# Shaping a nanobody against an archaeal TRASH domain

An isoleucine on one of the target's strands offers a hydrophobic anchor to the starting nanobody. The target is a TRASH transcription regulator C-terminal domain-containing protein from DPANN archaea. All structures and binding effects here are computed, not measured.

Target: MQVESKYVCMINNNLYDSVQIPVEVNGLTYYGCCMGCKAKLENDPSSRVSIDPISGNQVDKAIAIIGADSKKNVYYFESVENLNSYNGN

Starting nanobody: QVKLEESGGGLVQAGRSLRLSCAASEHGFDPEVQGWFRQAPGKERESVAVINLRRDKPSYADSVKGRFTISRDNAKKTLYLQMNSLKPEDTAVYYCAAIFHGGGGQVSWGQGTQVTVSS

Numbering is sequential along each chain, not by an antibody scheme. The isoleucine is target I51, covered by the binder's framework F37 and CDR3 residues I99 and V107. Every replacement is in the binder.

## R54P, G105L, V107N

What do R54P in CDR2 and G105L and V107N in CDR3 do? Computed binding drops sharply, and the mutant has no reliable pose. R54 had contacted target Y86 and N89, G105's backbone had hydrogen-bonded to target S50 and V74, and V107 had covered S50 and I51. Any of these could matter.

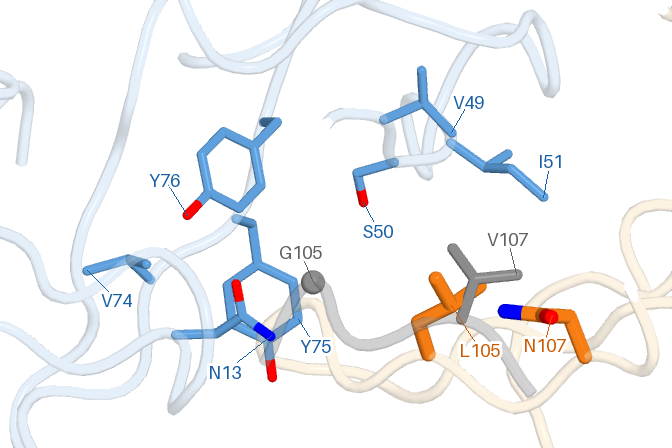
G105L and V107N are overlaid on the earlier pose near target S50, I51 and V74, with old side chains gray, new ones orange and the target blue. Throughout, dashed lines are the polar contacts of just the one model drawn; the text goes by what most predictions agree on, which may be fewer bonds.

## H101K, Q106H

How does CDR3 take H101K and Q106H? The mutant scores above the start and becomes the best design so far. The contacts do not explain why: K101 loses a faint touch on target Y75, and H106, like the glutamine, only grazes target N13.

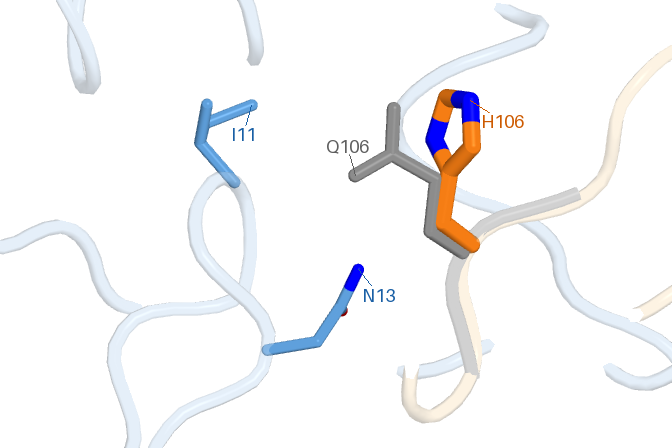
Q106H is shown with target I11 and N13.

## R54T, G102H, G104Q

What follows from R54T with CDR3's G102H and G104Q? They are predicted to destabilize the complex severely, leaving its pose uncertain. Threonine may be too short to replace R54's hydrogen bonds to target Y86, and larger residues may not fit where the glycines skimmed target N73 and Y75.

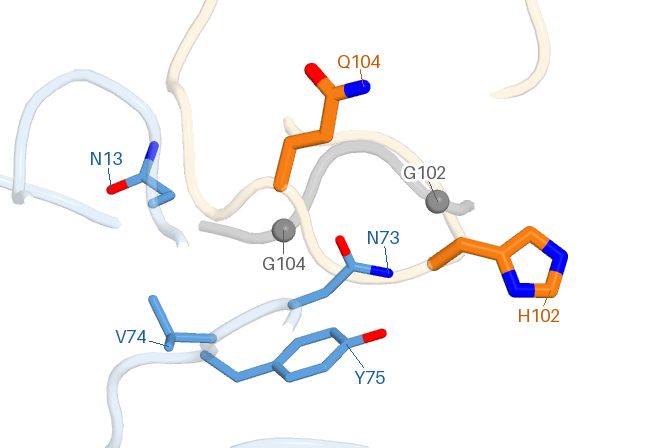
G102H and G104Q are shown with target N73, V74 and Y75.

## R54K, S59T, G105F

How do R54K and S59T in CDR2 fare with G105F? Predicted affinity is far lower, with no dependable pose. Lysine keeps the charge near target Y86 but not arginine's flat hydrogen-bonding group, while phenylalanine adds bulk beside target S50 and V74. S59 had only brushed target S55. The effects cannot be separated.

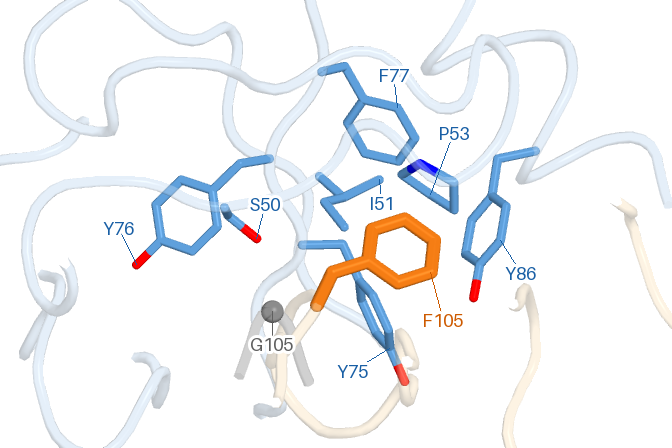
G105F is overlaid on the earlier pose near target S50, Y75 and Y76.

## N52R

What does N52R do in CDR2? Computed binding goes up, and the replacement is kept. Asparagine hydrogen-bonded to the backbone of target P53, whereas arginine bonds to that of target I54. The longer donor may reach this loop more comfortably.

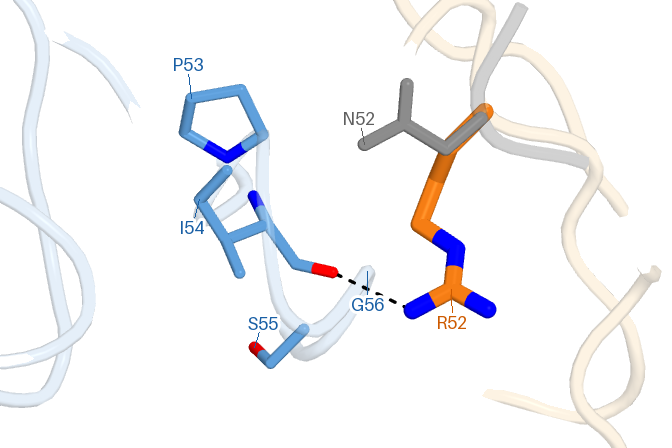
N52R is shown with target P53, I54 and S55.

## R54A, F100L, G105L

What comes of R54A with F100L and G105L in CDR3? The set is predicted to be strongly deleterious, and no clear pose emerges. Alanine removes most of the side chain that lay against target Y86, and leucine may disturb G105's backbone bonds. F100 had scarcely met target Y75.

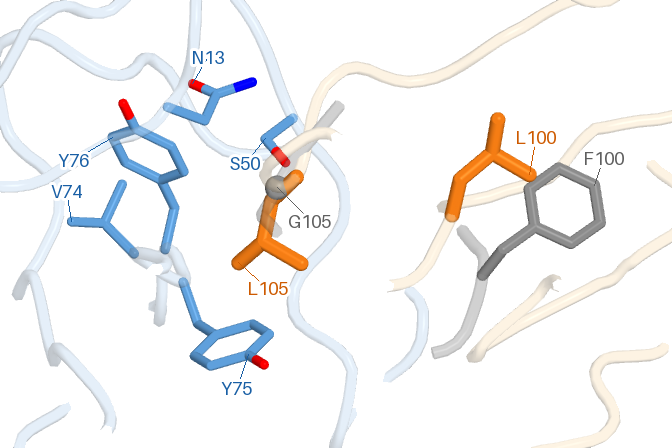
F100L and G105L are shown with target S50, V74 and Y75.

## G104I

What is the effect of G104I alone? The mutant scores far below the best design so far and lacks a trustworthy pose. G104 only skims target N73, V74 and Y75, so its value here may lie in its small size or flexible backbone.

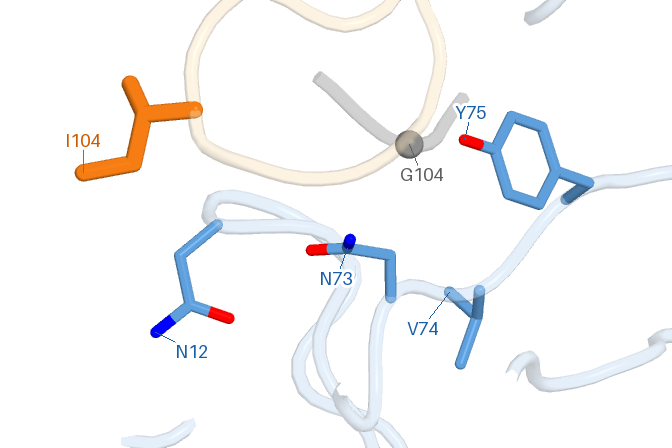
G104I is overlaid on the earlier pose near target N73, V74 and Y75.

## E32D, G105V

How does CDR1's E32D combine with G105V? Computed binding falls steeply, and the placement becomes uncertain. E32 had hydrogen-bonded to and rested on target Y86, which the shorter aspartate may not reach. Valine could also strain the backbone bonded to target S50 and V74, but neither replacement is isolated.

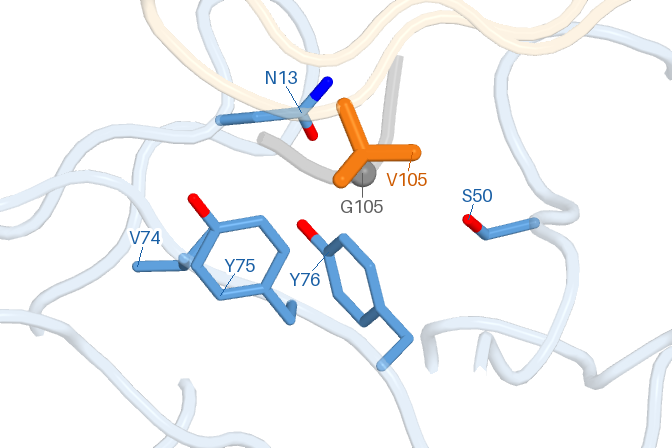
G105V is shown with target S50, V74 and Y75.

## G104L

What about G104L? Predicted affinity is much lower, again without a credible pose. Leucine branches farther from the backbone than isoleucine, so branching position is probably not the issue. This version of CDR3 seems short of room beside target N73 to Y75.

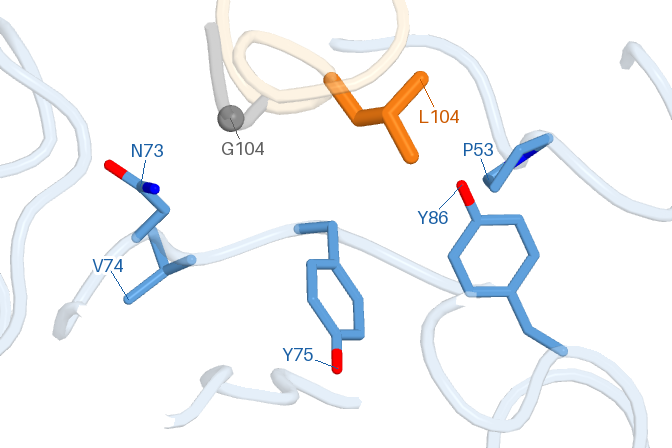
G104L is shown with target N73, V74 and Y75.

## I99L

What does I99L change in CDR3? It is predicted to stabilize the complex and is carried forward. Leucine keeps the contact with target I51 and adds P53, suggesting that its shape better suits this hydrophobic patch. Binder V33 also gains I51, and binder H106 now packs against target N12 and bonds to its backbone.

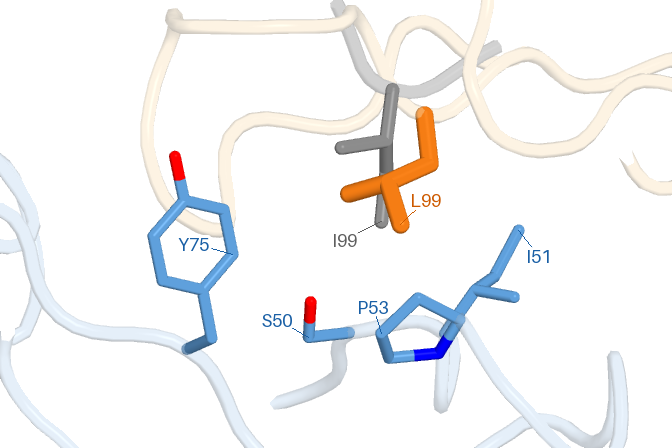
I99L is shown with target I51 and P53.

## E32L, R54I, G105S

How do E32L, R54I and G105S fare together? The mutant scores above the best design so far and replaces it. Where glutamate now made only faint contact, L32 lies against target P53, Y75 and Y86. Binder I54 meets target I54 in place of arginine's Y86. Both pair hydrophobic side chains with nonpolar surfaces, a plausible source of the gain.

S105 gives up the bonds to target S50 and V74 and grazes I11 and N13, while H106 loses its hold on N12 and N13. Binder S47 and G102 gain hydrogen bonds to target N57 and Y75, respectively. Neither R54 nor G105 is indispensable, then.

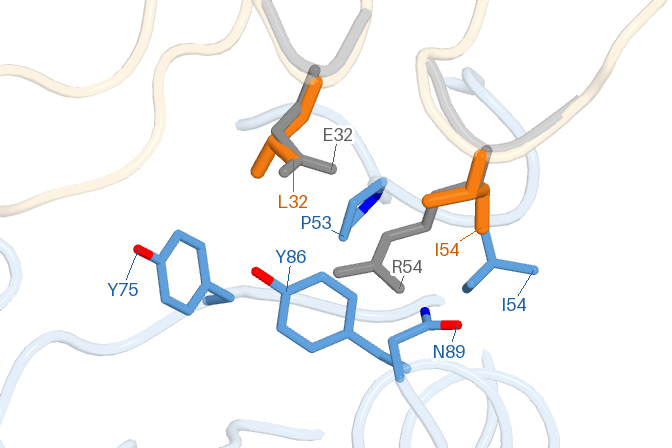
E32L and R54I are shown with target P53, I54, Y75 and Y86.

## A97L

What happens with A97L at the base of CDR3? Computed binding goes down sharply. Leucine packs against target I51, which alanine hardly reached, but binder R45, S47 and W109 lose their contacts with target Q58, N57 and V49, respectively. The extra bulk may push the framework away.

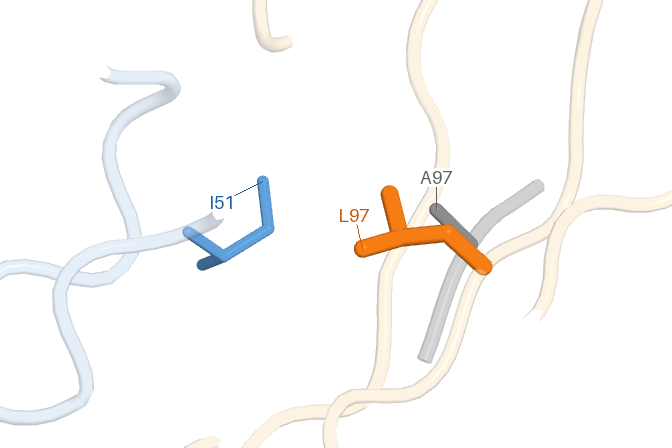
A97L is shown with target I51.

## G104R

What does G104R do in the current loop? It is predicted to be about neutral and is not kept. Glycine's backbone now bonds to target N12 and N13, whereas arginine makes no lasting contact. The loop's changed position, or arginine's ability to face solvent, may explain the contrast with isoleucine and leucine.

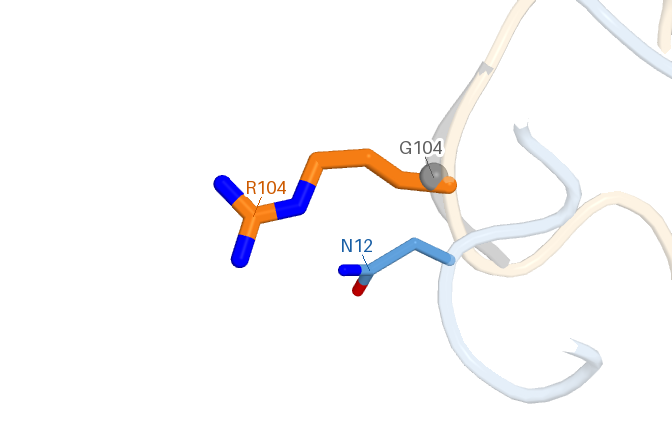
G104R is shown with target N12.

## V33F, V50T, G102I

How do V33F in CDR1, V50T in CDR2 and G102I fare? They are predicted to be highly deleterious, with no settled pose. Phenylalanine may overfill V33's place against target I51, P53 and G56. Threonine adds polarity against G56, and isoleucine could disturb G102's backbone bond to target Y75.

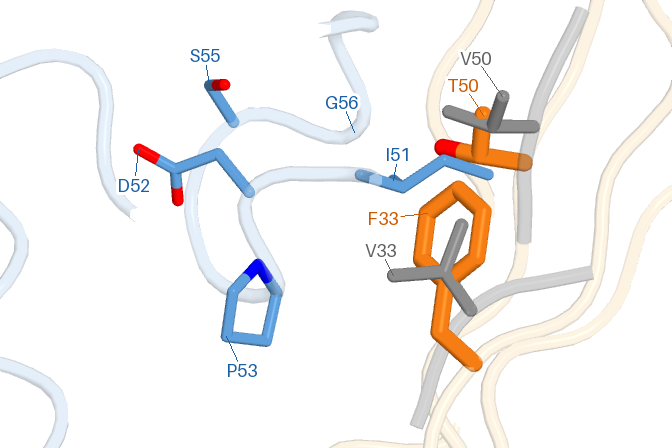
V33F and V50T are shown with target I51, P53 and G56.

## F100Y, G103S, S105V

What do F100Y, G103S and S105V do to CDR3? Predicted affinity is higher, and all are kept. V105 packs against target N73 and Y75 and bonds through its backbone to N13, while H106 regains N12. Y100 and S103 make no persistent contact, and the backbone bonds from binder 102 and 103 disappear, as does L32's packing on Y75. Valine is the likeliest contributor, though it is not isolated. Its earlier poor showing came with different neighbours.

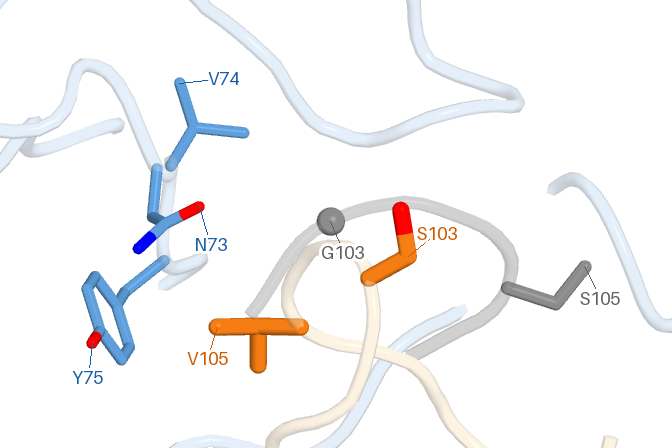
G103S and S105V are shown with target N73, V74 and Y75, the old binder overlaid on the new pose.

## V50N, R52T, V105L

What results from V50N, R52T and V105L? The mutant scores well below the best design so far. N50 adds a hydrogen bond to the backbone of target S55, but T52 loses the one to target I54. L105 keeps target N13 and Y75 but loses N73, and H106 leaves N12. New packing elsewhere, including binder F37 on target Q58, apparently cannot compensate.

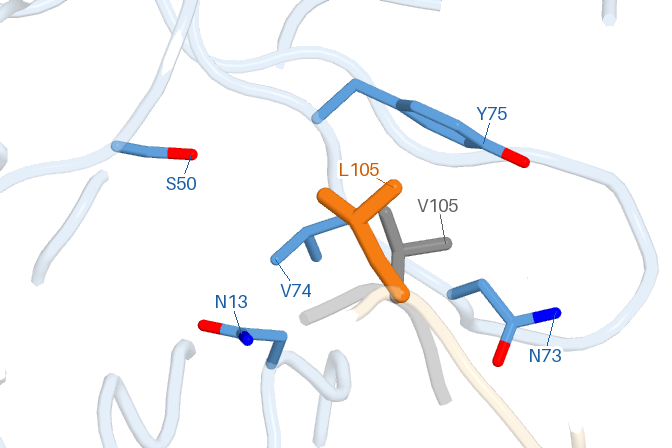
V105L is shown with target N13, N73 and Y75.

## R52A, I54P

What do R52A and I54P do to CDR2? They are predicted to destabilize the complex greatly. Neither new residue holds steady contact, so target I54 loses both arginine's backbone hydrogen bond and isoleucine's packing. Proline may also reshape the loop.

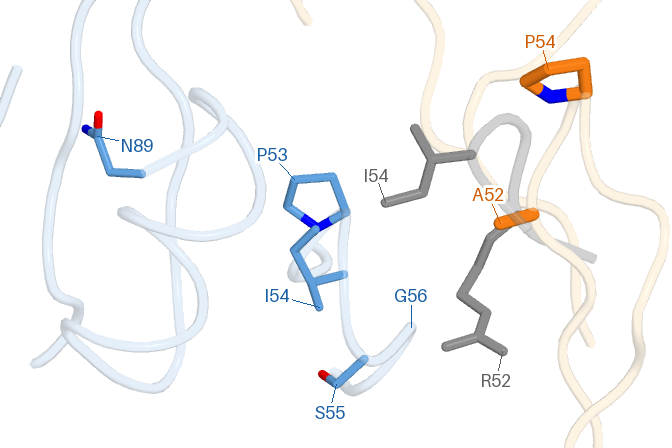
R52A and I54P are shown with target P53, I54 and S55.

## The resulting design

The best design overall carries E32L, N52R, R54I, I99L, F100Y, H101K, G103S, G105V and Q106H. It scores far above the start, with a confidently predicted interface.

Final nanobody: QVKLEESGGGLVQAGRSLRLSCAASEHGFDPLVQGWFRQAPGKERESVAVIRLIRDKPSYADSVKGRFTISRDNAKKTLYLQMNSLKPEDTAVYYCAALYKGSGVHVSWGQGTQVTVSS

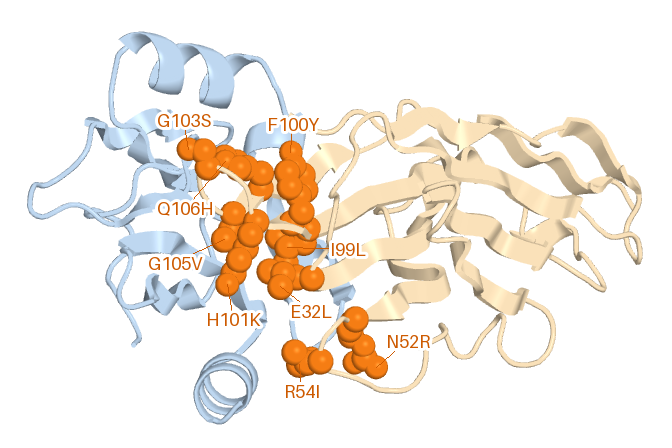
The final complex has the target pale blue, the binder pale orange and the changed side chains as orange spheres.

## What this target wants

The predictions favor hydrophobic cover over target I51 from binder V33, F37, L99, V107 and W109, with V33 and L99 extending to P53. They favor a long hydrogen-bond donor at binder 52 and an aliphatic side chain at 54, both addressing target I54, with binder V50 against G56. In CDR3, compact V105 suits target N73 and Y75, and H106 rests on N12. Framework R45 and S47 supply polar partners for target Q58 and N57.

They disfavor bulk at binder 97, even though it adds contact with I51, and disfavored large aliphatic residues at 104 in the earlier loop arrangement. Shortening R52, putting proline at 54 and enlarging V33 also look risky, although those replacements appear only in combinations.